A nanobody against a putative acetyltransferase from Corallococcus

A tryptophan, its broad ring offered up from a beta strand, was the landmark of the site we will look at. It belonged to our target, a putative acetyltransferase from Corallococcus, and the binder was a nanobody of 113 residues. None of these binders was made or tested, so every structure and every effect on binding is a prediction.

The target sequence: MADRGQDGGGLVGYCCYGPTPMTEHAFDLYWIASAPEVRGQGIGAQLISSMEGDLRRRRARLIRVETSATEAYGPTRGFYASMKYGEEARIRDFYKQGDDLIILTKRL

The starting nanobody: QVQLVESGGGLVQPGRSLRLSCAASGYTSRYRGSAWYRQAPGKQRELVASIYRDDITIYADSVKGRFTISRDNGKNTVYLQMNSLKPEDTAVYYCNVGNGAYWGQGTQVTVSS

Co-folded model of the target and the binder:
């Protein structure tokens, strides 16, 4: 099941997250997006903070994010670092040759 | 290099259907989220539908029961089936893939009598 978060009273952005299967306290952030015209207005950070608040109330201990080493906007990885997510694991060539799976995590 | 090609837009009469396609290259969609957004003139871009792992879907209330998002991971393509189109569905439709990382250039849908 996916949980959806929104800020600002309109659907200009969202994040989708839910329990990590076979775990007691882990959750996946499935994705987070906002419209290009509202980027740079802190919408992403607000969505992450709201998700983290919800997850703390649900007794989550670990948030896991999957991302790609070769994403065109590099800033996605920098965004997660600014929210204090760190690289936990990497599987080389997972998506294709030269495109690794990166697992980012944050402990609550 | 990620490239997205949207297609399937056009001018149609109310009540008709269109199927939008977004073919991706340089990106593997199988384990990531994909979505369709739309932007009408003078309005903010809004989420229309999203899909993650082929079984987690979200639809805007205004399109529930009329639109269906799907994808073919073998063709690395995400689709939006739009049935019972209304004038208020007129917008540029954008695909968004890579869990939000990549945007298409948009395809125009115009619903007018």
């Amino acid at each position: 099941m996916a949980d959806r978060g929104q800020d600002g009273g309109g659907l200009v952005g969202y994040c989708c997250y839910g329990p990590t299967p076979m775990t007691e306290h882990a959750f996946d952030l499935y994705w987070i997006a906002s419209a290009p015209e509202v980027r740079g207005q802190g919408i992403g950070a607000q969505l992450i903070s709201s998700m983290e608040g919800d997850l703390r109330r649900r007794r989550a201990r670990l948030i896991r994010v999957e991302t790609s080493a070769t994403e065109a906007y590099g800033p996605t990885r920098g965004f997660y670092a600014s929210m204090k997510y760190g690289e936990e694991a990497r599987i080389r060539d997972f998506y294709k040759q030269g495109d690794d799976l990166i697992i980012l995590t944050k402990r609550l | 290099q990620v490239q997205l090609v949207e297609s399937g837009g056009g001018l149609v009469q109310p009540g008709r259907s269109l199927r939008l396609s977004c073919a991706a290259s340089g990106y593997t969609s199988r384990y990531r989220g994909s979505a369709w957004y739309r932007q009408a003139p003078g309005k903010q871009r809004e989420l229309v539908a999203s899909i993650y792992r082929d079984d987690i879907t979200i639809y805007a209330d205004s399109v529930k029961g009329r639109f269906t998002i799907s994808r073919d991971n073998g063709k690395n393509t995400v689709y939006l089936q739009m049935n019972s189109l209304k004038p208020e569905d007129t917008a540029v439709y954008y695909c968004n893939v890579g869990n939000g990382a990549y945007w298409g250039q948009g395809t125009q849908v115009t619903v007018s009598s």

Numbering runs sequentially along each chain and follows no antibody scheme. That tryptophan was the target's W31, and at the start the binder met it with S50 and N99. Next door, the target's Y30 lay against the binder's Y52 and I56, while the binder's R53 paired with the target's D28 and E66. The binder's framework also took part, covering the target's Y14 and P36. In each round, a script made substitutions in the best design so far, and the result was compared with that design.

The first round evaluated Y31R/D54Y/A101G, one substitution in each CDR, and this binder was predicted to bind more strongly than the start. In CDR1, the binder's Y31 had rested on the target's F94. Arginine kept that contact and added a salt bridge to the target's E66, though it also came near the like charge of the target's R64. Position 54 made no steady contact before or after, and position 101 traded a faint touch on the target's T76 for one on Y73. The salt bridge was a plausible contributor, but the substitutions came together and were carried forward together.

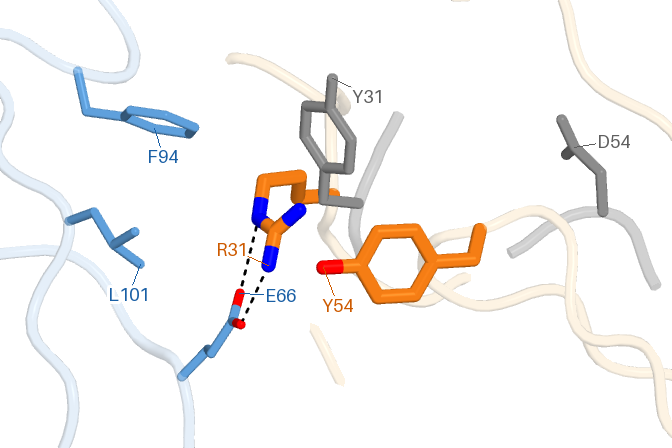
Y31R and D54Y with the target's E66, F94 and L101, showing old side chains in gray, new ones in orange and target residues in blue. In every panel, a dashed line is a polar contact in that particular model; some don't hold up in repeat predictions, and the text doesn't count them.

With G101I, in CDR3, the predicted affinity rose. Glycine had only grazed the target's Y73, whereas isoleucine settled against it, although the binder's Y102 lost its own hold on that ring. A branched hydrocarbon can cover an aromatic surface that glycine leaves bare, which probably explained the gain. I101 was kept.

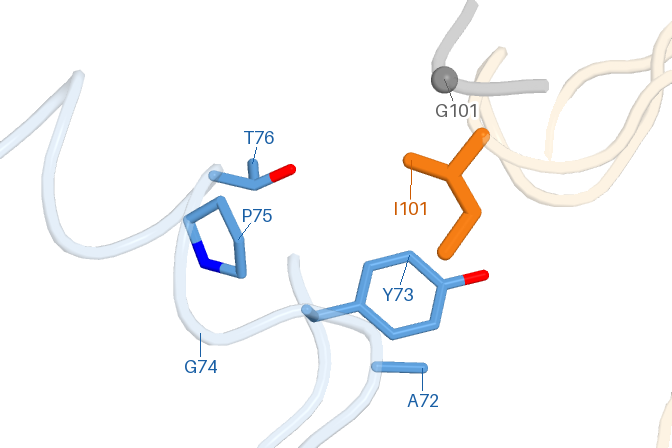
G101I beside the target's A72, Y73 and T76.

Next came G33F, in CDR1, and against the best design so far the predicted advantage went to the existing design. Phenylalanine made real contact with the target's W31, which glycine had hardly reached. But the binder's A35 lost W31, and in its framework Q44 lost the target's V12 and R45 its salt bridge to the target's E37. The bulky ring may have disturbed the fit around it, so glycine stayed.

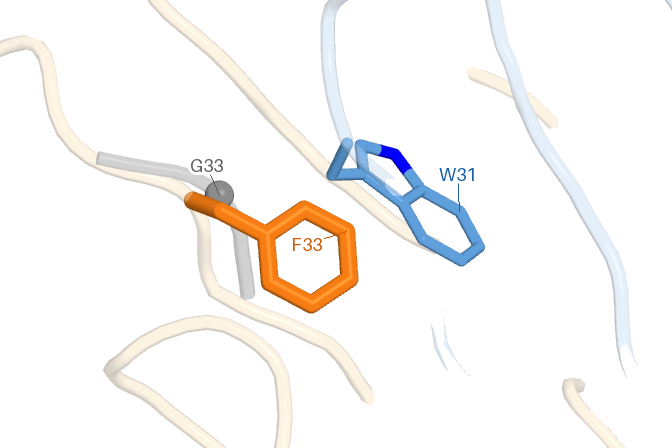
G33F beside the target's W31.

For T28A/I58Y/G100R, the model indicated impaired binding. In CDR1, alanine gave up threonine's light touch on the target's Y95 and K96. In CDR2, tyrosine lost isoleucine's contact with the target's C16. In CDR3, glycine's backbone hydrogen bond to the target's R39 gave way to one arginine sitting near another. Any of these could have hurt, and all were dropped.

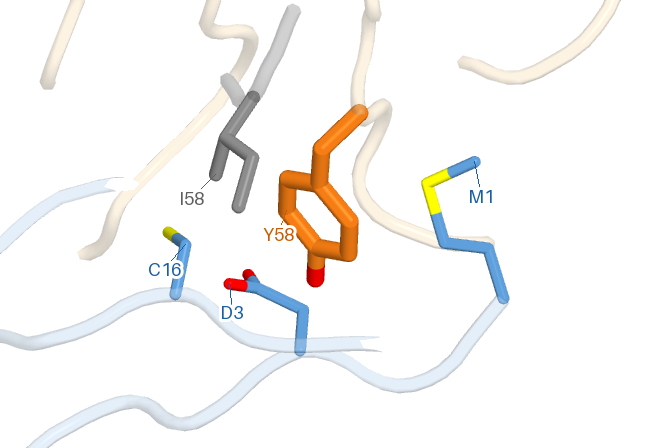
I58Y with the target's M1, D3 and C16.

Per the model, binding after Y102K, in CDR3, moved sharply downward. The tyrosine had been only skimming the target's A72 and Y73, and lysine made no steady contact. Farther off, the binder's R31 lost its salt bridge to the target's E66. So light a local contact hardly explained so large a loss; perhaps the ring helped hold the binder in position. Y102 remained.

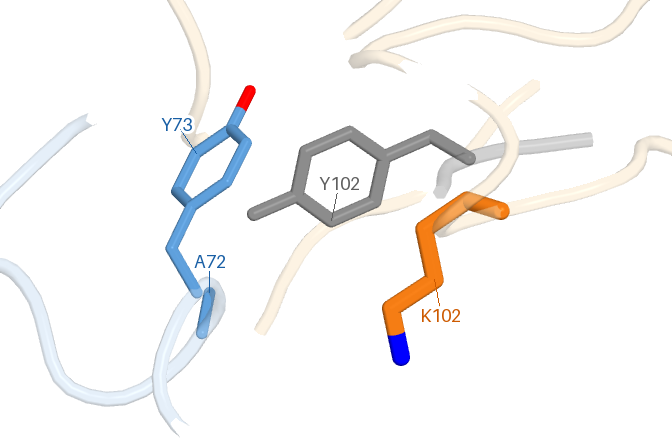
Y102K with the target's A72 and Y73.

The predicted outcome for Y27L/R32G/G100S was a large loss, and the model could no longer place the binder reliably. In CDR1, the binder's R32 had been busy, hydrogen bonding to the target's S68, lying against Y73 and Y95, and forming a salt bridge with D99. Glycine could offer none of that side-chain chemistry. Still, the binder's Y27 had brushed the target's Y73 and K96, and its G100 had bonded to the target's R39, so the blame could not be assigned. The set was discarded.

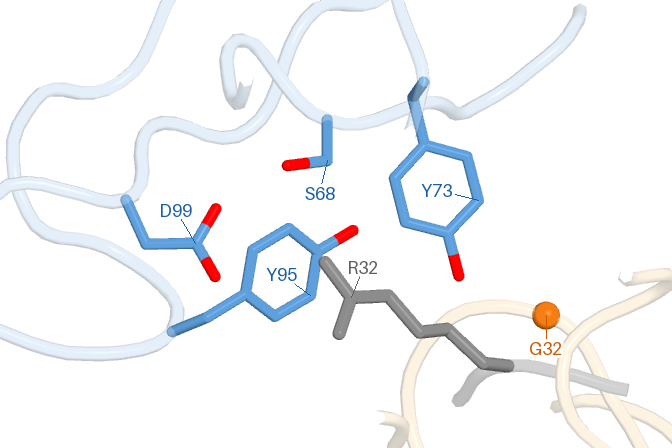
R32G with the target's S68, Y73, Y95 and D99.

The next round evaluated S29I, in CDR1, and the variant was predicted to bind more strongly than the best design so far. Neither serine nor isoleucine had steady contact with the target. Elsewhere, though, the binder's Y54 gained contact with the target's D28, and its N99 gained hydrogen bonds to the target's W31 and the backbone of I32. The effect seemed indirect, possibly through the shape of the loop. I29 went forward.

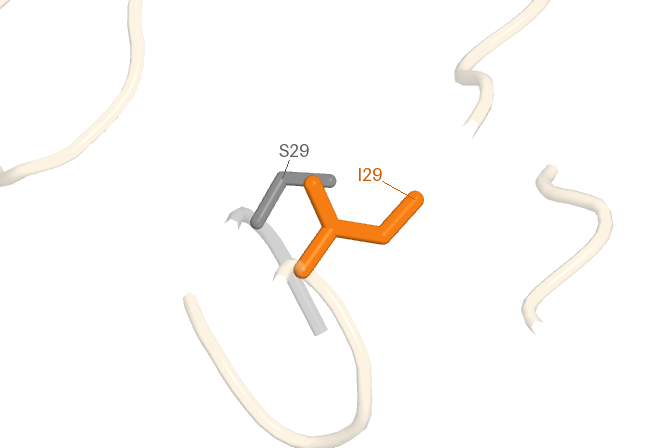
S29I, with no target residue near enough to be drawn.

With Y52G/Y54D/G100Y, the predicted affinity fell steeply, and no dependable binding arrangement emerged. In CDR2, the binder's Y52 had spanned the target's C16, Y30 and W31. Its Y54 had by now settled over the target's P21, D28 and Y30, with a hydrogen bond to D28. The substitutions removed both rings, risked placing acid beside acid, and added bulk where G100 had just grazed the target's W31. Their effects could not be separated, and none was kept.

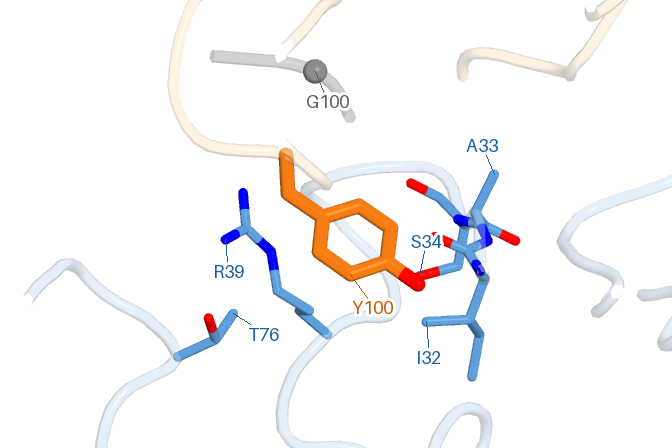
G100Y with the target's I32, A33, S34, R39 and T76.

N99Q, in CDR3, against the best design so far was a predicted tie. Glutamine still lay against the target's W31 and still bonded to the backbone of I32, but it lacked asparagine's hydrogen bond to W31. Apparently either amide could serve here. Asparagine stayed in place.

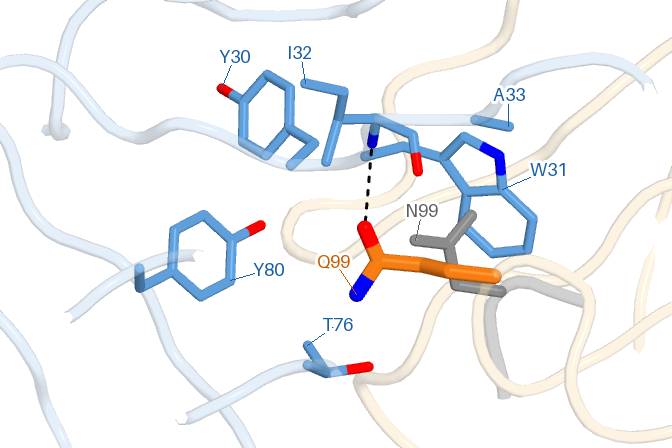
N99Q with the target's Y30, W31, I32 and A33.

For T28D/I58M/N99F, the model gave severely impaired binding and no trustworthy placement. The binder's T28 had been resting on the target's Y95 and bonding to its backbone, and the binder's I58 had touched the target's A2 and C16. At position 99, phenylalanine had no polar group to replace the amide's hydrogen bonds. That was a reasonable suspect, though it was never tried alone. All were rejected.

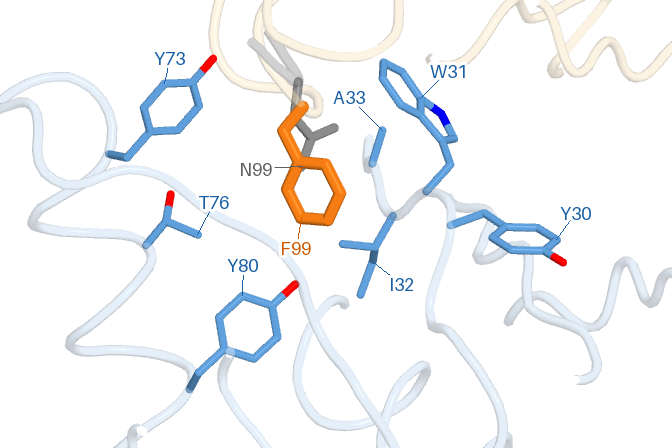
N99F with the target's W31, I32, Y73, T76 and Y80.

Per the model, binding after G98A, in CDR3, moved neither up nor down. Glycine had lightly touched the target's W31 and Y73. The added methyl group made firmer contact with Y73, while the binder's N99 lost its hydrogen bond to W31. The two changes may have offset each other, and glycine was retained.

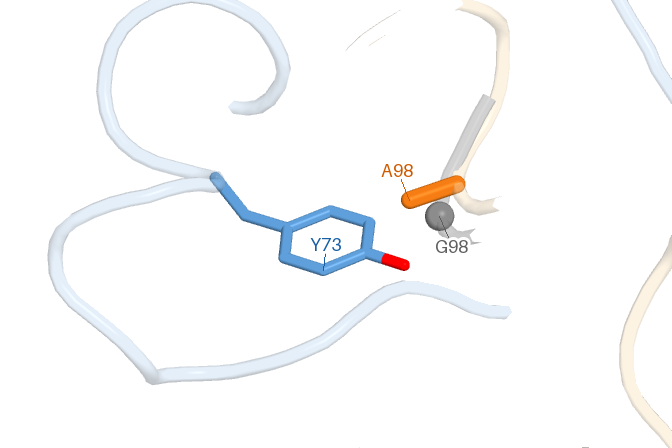
G98A beside the target's Y73.

The predicted outcome for R32Y/Y54W/G98R was a heavy loss, with the binder's position left uncertain. Tyrosine at 32 could not reproduce arginine's salt bridge to the target's D99. Tryptophan at 54 lacked the hydroxyl that tyrosine could offer the target's D28, and arginine at 98 put a long, charged side chain close to the target's W31 and Y73. These were possible causes only, and the design stayed as it was.

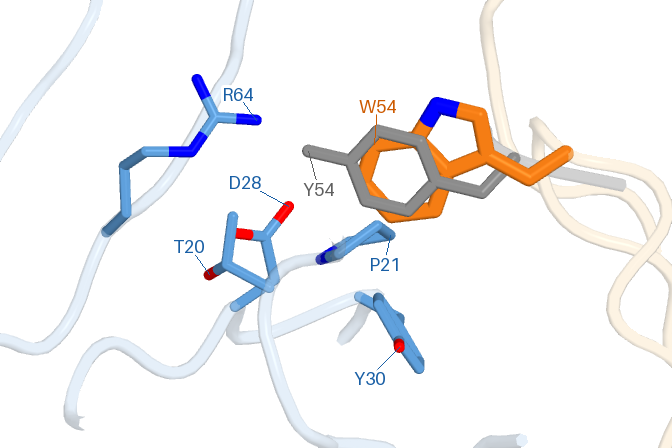
Y54W with the target's P21, D28, Y30 and R64.

The following round evaluated I58K/N96D/N99Q, and this binder was predicted to bind more strongly than the best design so far. Lysine in CDR2 kept the target's C16 but let go of A2. In CDR3, the new aspartate and glutamine both lay against the target's W31, much as the asparagines had, and glutamine kept the bond to the target's I32 backbone. Meanwhile, the binder's Y27 and Y102 closed onto the target's Y73. Since N99Q alone had tied, the gain presumably needed at least one of the other substitutions, though the local contacts did not say which. The whole set was adopted.

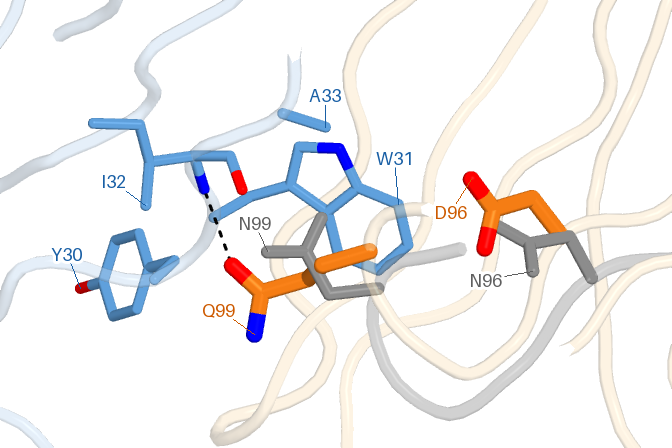
N99Q and N96D with the target's Y30, W31, I32 and A33.

With Y54N, in CDR2, the predicted affinity dropped a long way. Asparagine touched the target's Y30 and hydrogen bonded to it, but gave up tyrosine's contacts with P21 and D28. The neighboring binder residue, R53, also lost its bond to the backbone of the target's L29. The short amide seemed unable to span the patch that tyrosine had covered, so Y54 stayed.

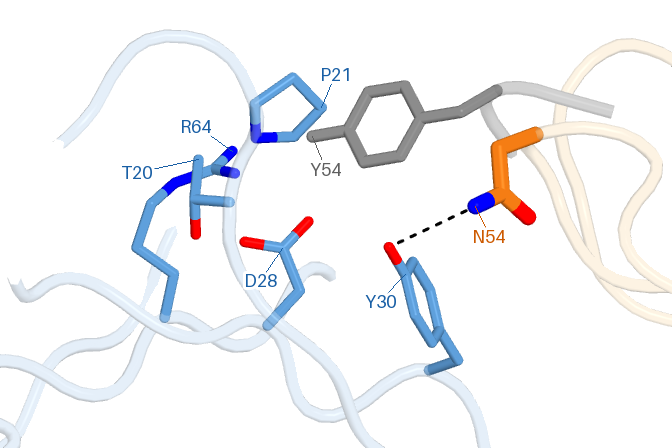
Y54N with the target's P21, D28, Y30 and R64.

For R32A, in CDR1, against the best design so far, the predicted advantage lay heavily with the existing design. Arginine's contact with the target's Y95 and salt bridge to D99 vanished, and the binder shifted, bringing alanine against the target's W31. The binder's R31 took over Y95 and D99, but its T28 lost Y95 and its Y27 lost a hydrogen bond to the target's Y73. This suggested that R32 anchored the loop in a way its neighbor could not replace, and it was retained.

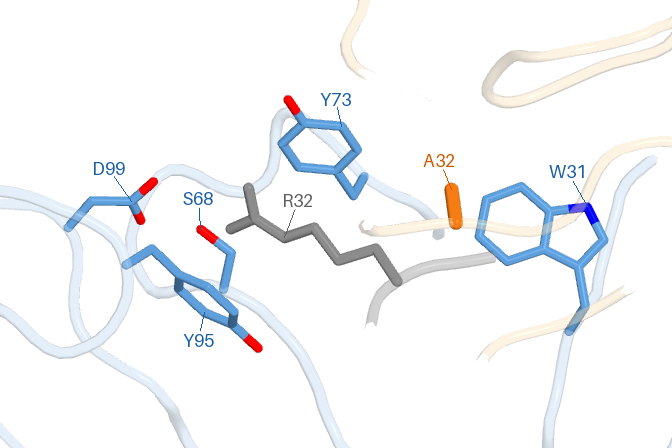
R32A with the target's W31, S68, Y73, Y95 and D99.

For Y52L, in CDR2, the model reported impaired binding. Leucine touched the same target residues as tyrosine, namely C16, Y30 and W31, so the contacts alone did not explain the loss. A flat ring may simply have fitted those aromatic neighbors better. Y52 was kept.

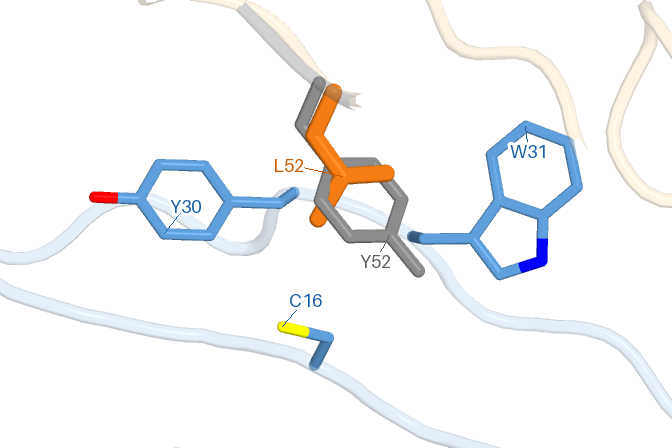
Y52L with the target's C16, Y30 and W31.

The best design overall was therefore the one reached with I58K/N96D/N99Q. Relative to the start it carried S29I/Y31R/D54Y/I58K/N96D/N99Q/A101I, and it was predicted to bind far better, with a confidently modelled interface.

The final nanobody: QVQLVESGGGLVQPGRSLRLSCAASGYTIRRRGSAWYRQAPGKQRELVASIYRYDITKYADSVKGRFTISRDNGKNTVYLQMNSLKPEDTAVYYCDVGQGIYWGQGTQVTVSS

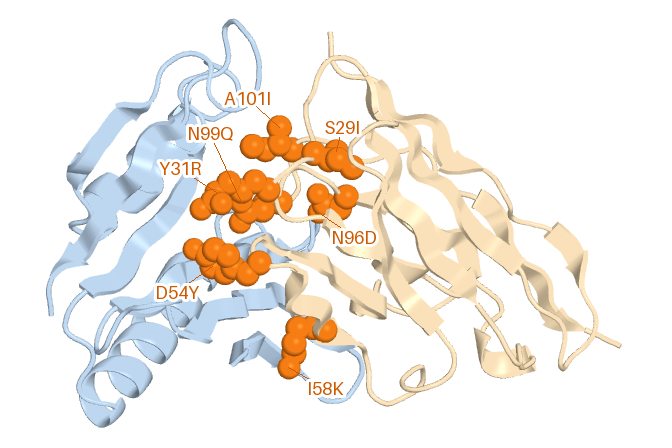
The whole final complex, with the target in pale blue, the binder in pale orange and side chains that differ from the start as orange spheres.

So what did this target want? Around its Y30 and W31, the predictions favored tyrosines at binder positions 52 and 54, with an amide at 99 able to reach the target's I32 backbone. At the target's Y73, they favored isoleucine at binder position 101 and tyrosine at 102. They favored the binder's R32 facing the target's Y95 and D99, and the best design also placed R31 against the target's E66 and R53 against D28 and E66, although neither of those was tested alone. Isoleucine at binder position 29 helped without steadily touching the target.

The predictions argued against trading the binder's tyrosines at 52, 54 and 102 for nonaromatic side chains, trimming R32, or putting a bulky ring at position 33. Every design that replaced the binder's G100 also fared worse, though always with other substitutions present. Above all, the model favored a good overall fit, and a new contact was no guarantee of a gain when others were lost around it.